The target is 2-oxo-4-hydroxy-4-carboxy-5-ureidoimidazoline decarboxylase from Terrilactibacillus, possibly a single domain of it.

Target sequence: MMSIEDFNHASASECEKCLDGVFESSPWIMKQAIILRPYPSLQALFDRMVTIVRESSIENQLNLIKAHPKLGTRNRMSNESTEEQKTAGLNQLSDDEYNQFLLMNEQYMTTFGFPFILAIKGKSKQEIYEAMETRLQHNQAEEFECALKEIFTIAFFRLKDRLTDNLESKLNNI

Starting minibinder: DLVAEALRLAADPDADLDVAFRILFRVFAGLARAGRQGEGTPAFLRYQEAFHALFRELQRRDPRRLRRELRQ

Folding the sequences together gives this model.
Amino acid sequence: MMSIEDFNHASASECEKCLDGVFESSPWIMKQAIILRPYPSLQALFDRMVTIVRESSIENQLNLIKAHPKLGTRNRMSNESTEEQKTAGLNQLSDDEYNQFLLMNEQYMTTFGFPFILAIKGKSKQEIYEAMETRLQHNQAEEFECALKEIFTIAFFRLKDRLTDNLESKLNNI
Amino acid sequence: DLVAEALRLAADPDADLDVAFRILFRVFAGLARAGRQGEGTPAFLRYQEAFHALFRELQRRDPRRLRRELRQ
């Protein structure tokens, strides 16, 4: 685990390795954030990355959304996505549960043109299913914003696994 | 054949809706079978294309019925 002070003084290559996978298949976010060092805190780094995404083109935002794997998929995923879904129990679905997630994913994709994204940490399979049903009722603009917000939540959880604010926080987390 | 039938129905704005809805759910069953063996396989992609095409046409023609049928 790297401190924010270490991050501010590390090589660009080391920083890229640290941030790799924080945003799914989107290295352009981390590359811009690295150029804008130093950061006073983990939160400041995160807020900068959020700003980079929000100020980017709609096409870049859509591509970021489209890079995410479907919930309950048997497709290959990043290590981060695999671990997150395993923790929620999505790696061991019954055939009926798989069919439910498959139908909801395909319905969502057809309706909105991008995958359903949810930060699933701490959620049960039933809570995830209910969130999908609720989100299917949104209009296109509402759902695009919801998808971005979920991506930011996922990115923050991933960032906290890699960086800490200071030596005191570092010692407390060991 | 099932995939070909679904694509034909999706391209026909006058297709019988009862037939089209039955074919939609048969295509979904094929998609689910293919997906359990591996998403992204040629079979999965064929069924996925057919499902999305027919789904889109049915959503255009009768969105209320589509919503009702999917709840089952």
């Amino acid at each position: 685990m790297m401190s924010i002070e270490d991050f501010n003084h590390a090589s660009a290559s080391e920083c890229e390795k640290c941030l790799d996978g924080v945003f799914e298949s989107s290295p352009w976010i981390m590359k811009q954030a690295i150029i804008l060092r130093p950061y006073p805190s983990l939160q400041a780094l995160f807020d900068r990355m959020v700003t980079i995404v929000r100020e980017s083109s709609i096409e870049n935002q859509l591509n970021l959304i489209k890079a995410h794997p479907k919930l309950g998929t048997r497709n290959r995923m990043s290590n981060e996505s695999t671990e997150e879904q395993k923790t929620a129990g999505l790696n061991q679905l019954s055939d009926d549960e798989y069919n439910q997630f498959l139908l909801m994913n395909e319905q969502y994709m057809t309706t909105f043109g991008f995958p359903f994204i949810l930060a699933i940490k701490g959620k049960s399979k039933q809570e995830i299913y209910e969130a999908m049903e609720t989100r299917l009722q949104h209009n296109q603009a509402e759902e695009f914003e919801c998808a971005l917000k979920e991506i930011f939540t996922i990115a923050f959880f991933r960032l906290k696994d890699r960086l800490t604010d200071n030596l005191e926080s570092k010692l407390n987390n060991i | 054949d099932l995939v070909a039938e679904a694509l034909r129905l999706a391209a026909d704005p006058d297709a019988d809706l009862d037939v089209a809805f039955r074919i939609l759910f048969r295509v979904f069953a094929g998609l689910a079978r293919a997906g359990r063996q591996g998403e992204g396989t040629p079979a999965f992609l064929r069924y996925q294309e057919a499902f999305h095409a027919l789904f889109r046409e049915l959503q255009r023609r009768d969105p209320r019925r589509l919503r009702r049928e999917l709840r089952q």

The structures and binding effects described here, however believable, are computed rather than measured.

## Candidate 1: positions 31, 52 and 59

What does L31F/H52R/Q59R do to the starting binder, our first incumbent? L31 rests against target E106, H52 hydrogen-bonds to that same glutamate, and Q59 grazes target T111.

Predicted binding is much weaker. No reliable pose emerges, so contacts cannot explain the loss. All three side chains grow, and crowding is one possibility.

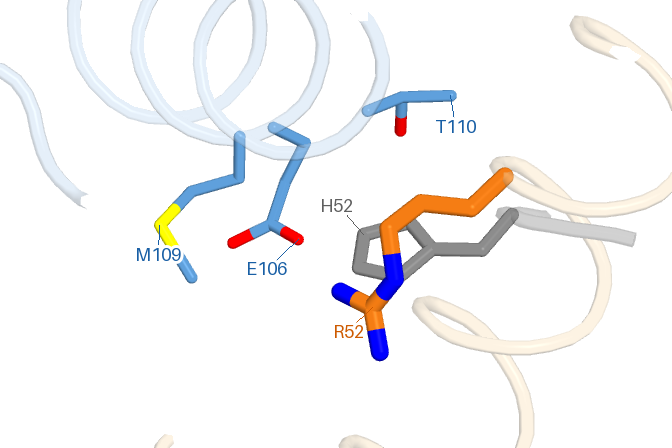
H52R near target E106, M109 and T110, overlaid on the incumbent's pose, with the old side chain gray, the new one orange and target residues blue. Dashes in these pictures mark polar contacts in a single prediction; a bond that most other predictions lack is treated as absent in the text.

## Candidate 2: positions 39 and 44

How does E39R/F44N fare? Binder loop residue E39 hydrogen-bonds to target T73, Y98 and the backbone of R74 and N75, while F44 lies against target L102.

The pair is expected to reduce affinity sharply, and the binder's placement becomes uncertain. Arginine probably cannot replace glutamate as a hydrogen-bond acceptor, and asparagine offers a leucine little nonpolar surface.

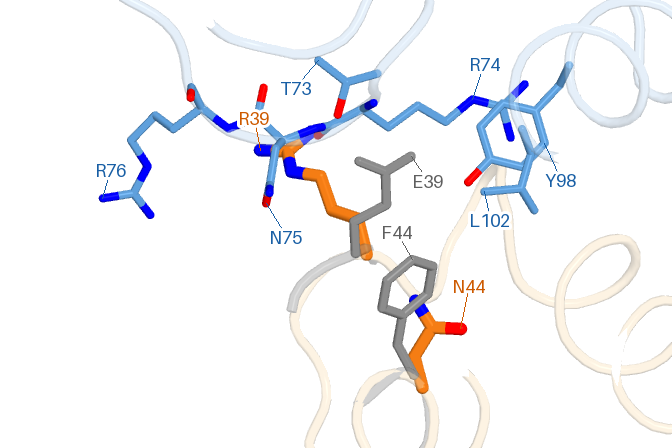
E39R/F44N overlaid on the incumbent's pose, with target T73 to R76, Y98 and L102.

## Candidate 3: positions 36, 52 and 56

What follows from R36N/H52T/R56T? Binder R36 forms a salt bridge with target D95, hydrogen-bonds to N99 and leans on Y98, though it sits near the like-charged R74. Binder H52 bonds to target E106, and R56 brushes target T110.

These swaps are expected to hurt badly, and the model finds no dependable arrangement. The shorter side chains may fall short of their partners, and asparagine cannot form the salt bridge.

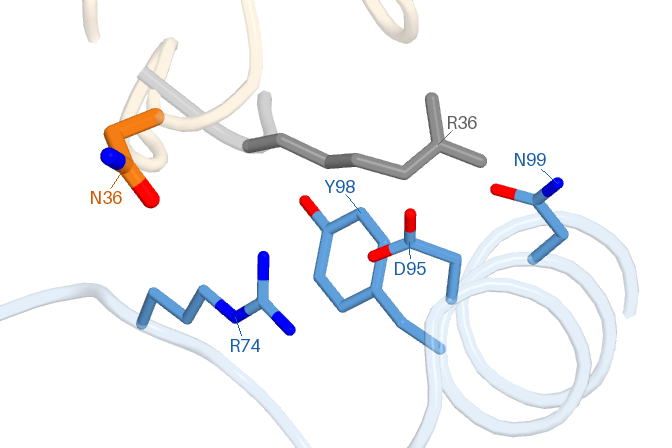
R36N overlaid on the incumbent's pose, with target R74, D95, Y98 and N99.

## Candidate 4: positions 31, 39 and 40

Does L31I/E39R/G40E help or hurt? Binder L31 touches target E106, E39 bonds to target Y98 and the T73 to N75 loop, and G40 only skims target N75.

It is expected to hurt greatly, with no convincing complex. E39R again places a positive charge near target R74, but branching at 31 or losing the loop's flexible glycine could also matter.

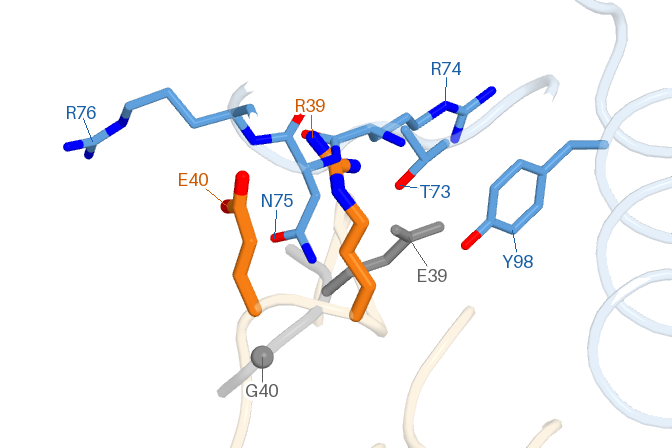
E39R/G40E overlaid on the incumbent's pose, with target T73 to R76 and Y98.

## Candidate 5: positions 28, 31 and 59

What about F28V/L31F/Q59R? Binder F28 covers target N99, L102 and L103, L31 meets target E106, and Q59 hardly reaches target T111.

Predicted binding is much stronger, and this becomes the incumbent. V28 keeps only target L103, while F31 spans L102, L103 and E106, and R59 hydrogen-bonds to T111. Binder A32 gains contact with target N99, and binder L70 leaves target L103.

Positions 28 and 31 are a helical turn apart, so shrinking one plausibly makes room for a ring at the other. Candidate 1 shared two of these swaps but kept F28, which fits that reading, although it also carried H52R.

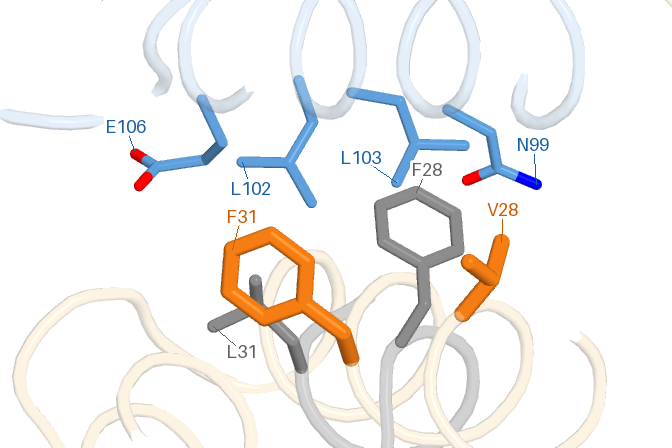
L31F/F28V with target N99, L102, L103 and E106.

## Candidate 6: positions 28, 31 and 39

Where does V28L/F31E/E39D lead? Binder V28 and F31 share target L103, F31 also reaches L102 and E106, and E39 bonds to the target's loop and Y98.

A large drop in affinity is expected, and no pose is trustworthy. Glutamate at 31 would put charge against leucines and near another acid. Aspartate at 39 keeps its charge but may lack the reach.

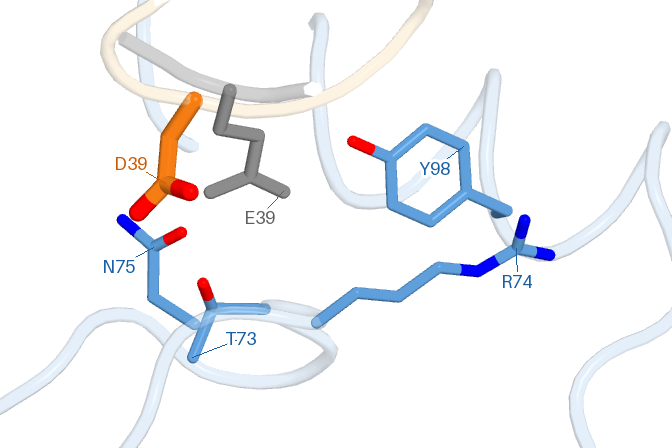
E39D overlaid on the incumbent's pose, with target T73, R74, N75 and Y98.

## Candidate 7: positions 31 and 59

What happens with F31Y/R59F? Binder F31 lies across target L102, L103 and E106, and R59 hydrogen-bonds to target T111.

Predicted binding is far weaker. The binder shifts, leaving Y31 on target L102 alone and F59 on T110, without the hydrogen bond. Binder L24, F25 and V28 find new contacts, but A32 loses target N99, G35 loses its bond to target Y98, and R36 no longer presses against target D95. The added hydroxyl may fit poorly, though either swap could cause the shift.

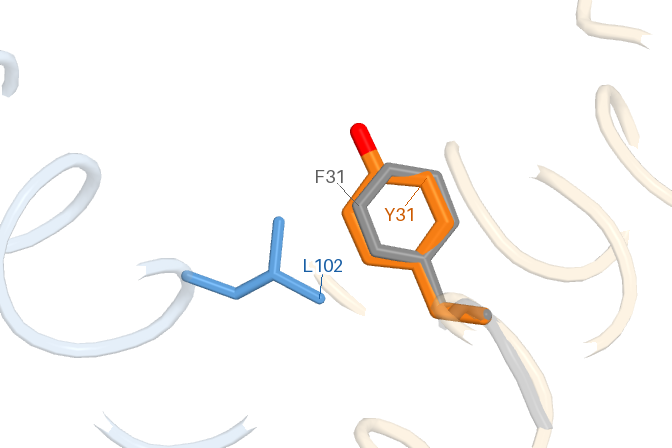
F31Y beside target L102, with the old binder superimposed on the new pose.

## Candidate 8: positions 35 and 56

How does the target respond to G35F/R56V? The backbone of binder G35 hydrogen-bonds to target Y98, and R56 now rests on target T110.

The swaps are expected to reduce affinity substantially. F35 contacts target R74 and Y98, but the backbone bond disappears, binder R36 loses its packing against D95 and Y98, and V56 scarcely reaches T110. New backbone bonds from binder A29 and A32 to target N99 do not compensate. The ring probably intrudes where glycine allows a close approach.

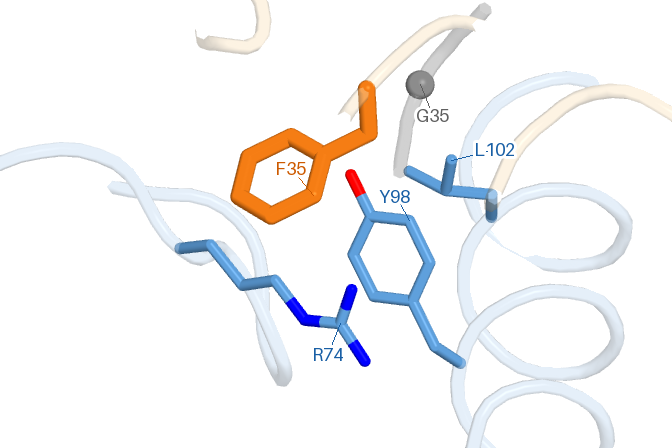
G35F with target R74, Y98 and L102.

## Candidate 9: positions 29, 31 and 59

What is the effect of A29E/F31Q/R59Q? Binder A29 has no steady partner, F31 covers target L102, L103 and E106, and R59 bonds to target T111.

Predicted binding falls steeply, with no settled pose. Glutamine is likely a poor substitute for a ring on the leucine patch, though the other swaps may contribute.

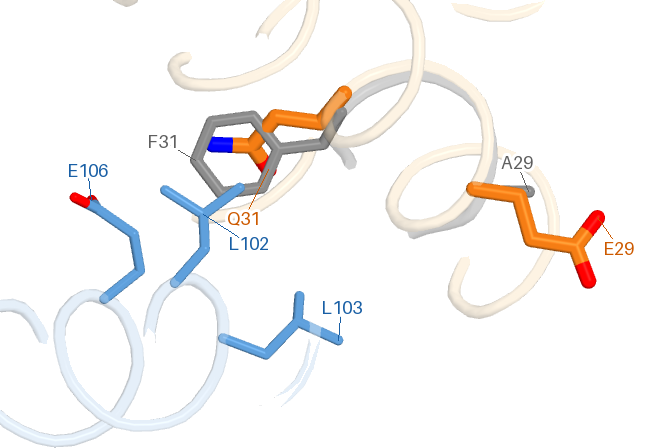
F31Q/A29E overlaid on the incumbent's pose, with target L102, L103 and E106.

## Candidate 10: positions 28, 31 and 48

How does V28F/F31R/Q48E compare? Binder V28 touches target L103, F31 sits on both leucines and E106, and Q48 hydrogen-bonds to target E106.

Predicted binding is much weaker, and the complex cannot be placed reliably. Although R31 could in principle pair with target E106, it brings charge to a nonpolar patch beside a bulkier F28. E48 would also confront that glutamate with a like charge.

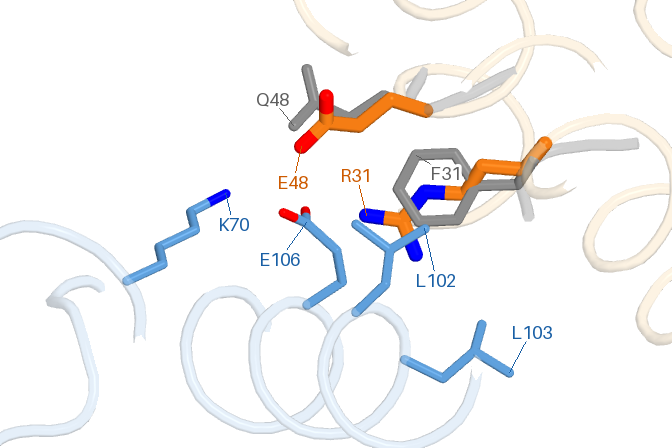
F31R/Q48E overlaid on the incumbent's pose, with target K70, L102, L103 and E106.

## Candidate 11: positions 36, 44 and 55

What comes of R36Y/F44Q/F55N? Binder R36 engages target D95, Y98 and N99, F44 meets target L102, and F55 lies along target Q107 and T110.

The set is expected to hurt severely and yields no credible pose. Losing a salt bridge along with two aromatic contacts is a plausible cause, but their shares cannot be separated.

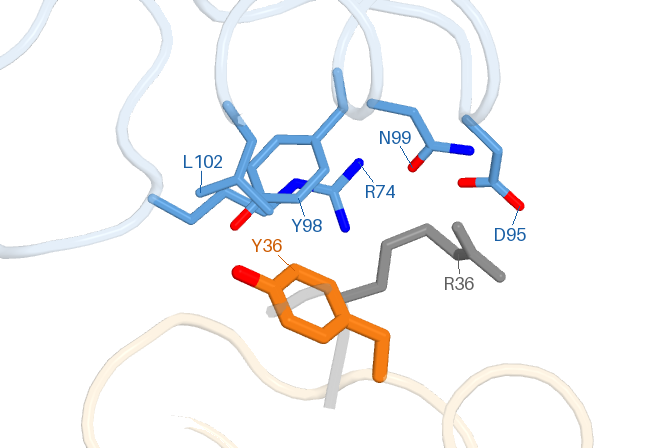
R36Y overlaid on the incumbent's pose, with target R74, D95, Y98, N99 and L102.

## Candidate 12: positions 36 and 39

And R36N/E39H? Binder R36 pairs with target D95, while E39 bonds to target T73, N75, Y98 and the R74 backbone.

Affinity is expected to fall a long way, again without a dependable structure. Both replacements can hydrogen-bond, so polarity alone seems insufficient here. Charge and reach probably matter too.

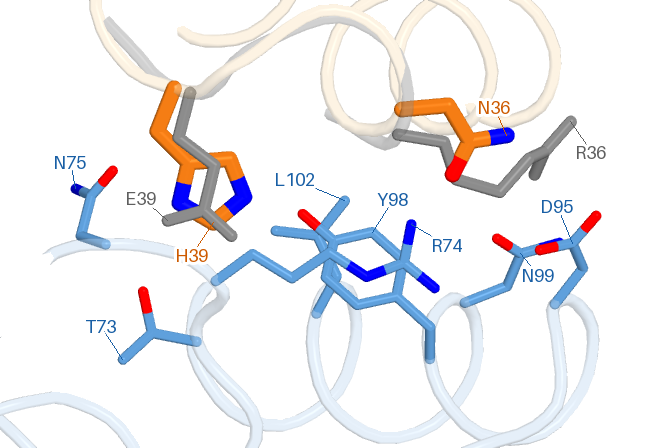
E39H/R36N overlaid on the incumbent's pose, with target T73 to N75, D95, Y98, N99 and L102.

## Candidate 13: positions 52 and 70

What does H52R/L70M bring? In the incumbent, H52 hydrogen-bonds to target E106 and T110, and L70 touches target Q107.

The pair is expected to enhance affinity and is carried forward. R52 forms a salt bridge with target E106, while M70 simply keeps the Q107 contact, making the new charge pair the likelier cause. H52R also appeared in candidate 1, so its value may depend on its surroundings, here including V28.

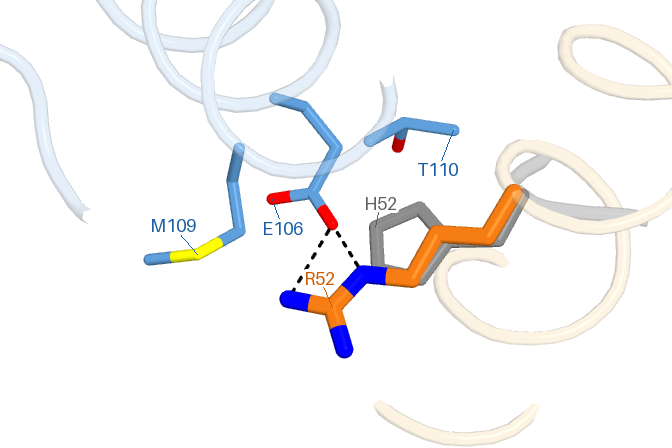
H52R with target E106, M109 and T110.

## Candidate 14: positions 32, 51 and 56

How does A32V/F51Y/R56V turn out? Binder A32 contacts target N99, F51 lies on target E106 and Q107, and R56 meets target T110.

Predicted binding is far weaker, and the binder adopts a different pose. V32 touches target L36, Y51 bonds to the backbone of target P38, and V56 has no steady partner. These contacts do not reveal which swap disfavors the original site.

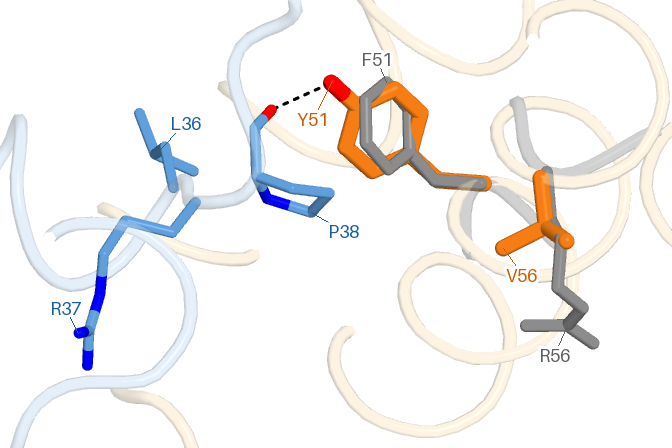
F51Y/R56V with target L36, R37 and P38, the old binder superimposed on the new pose.

## Candidate 15: positions 32, 57 and 70

What changes with A32Q/E57L/M70L? Binder A32 rests on target N99, E57 makes no lasting target contact, and M70 touches target Q107.

These swaps are expected to help and are kept. Q32 adds a hydrogen bond to the backbone of target N99, L70 retains Q107, and L57 stays clear of the target. The new bond is the most visible explanation, though L57 could act indirectly through the binder's helix.

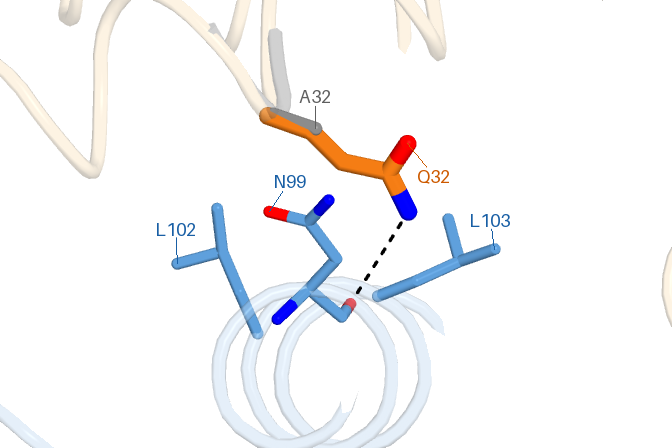
A32Q with target N99, L102 and L103.

## What this target wants

Candidate 15 is the best design overall, with a confidently modelled interface and much stronger predicted binding than the start. It carries F28V/L31F/A32Q/H52R/E57L/Q59R.

Final sequence: DLVAEALRLAADPDADLDVAFRILFRVVAGFQRAGRQGEGTPAFLRYQEAFRALFRLLRRRDPRRLRRELRQ

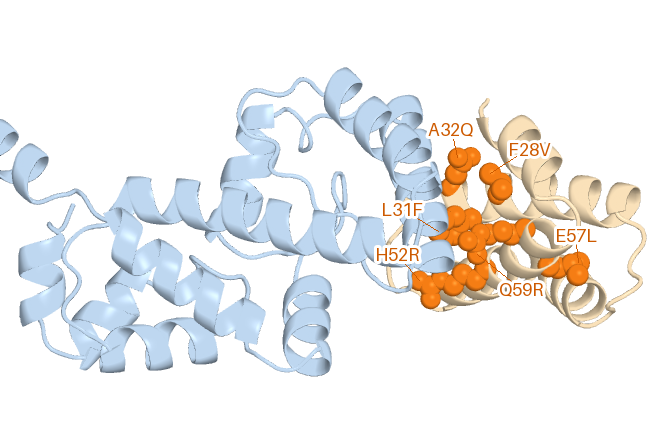
The final complex, with the target pale blue, the binder pale orange and side chains that differ from the start as orange spheres.

The predictions favor nonpolar cover for target L102 and L103: a small valine at binder position 28 beside phenylalanine at 31, supported by F44 and F51. Binder F55 and L70 extend the packing to target Q107.

Around that patch, they favor long polar side chains matched to their partners. Binder R36 pairs with target D95, E39 bonds to the target's T73 loop and Y98, and Q32 reaches target N99. Binder Q48 and R52 hold target E106, while R56 and R59 lie against target T110 and T111. Glycine at 35 appears to leave room for target Y98.

The predictions argue against polar or charged residues at 31, 44 and 55, large rings at both 28 and 31, bulk at 35, and replacing R36 or E39. Every candidate combined several swaps, so these preferences remain inferences.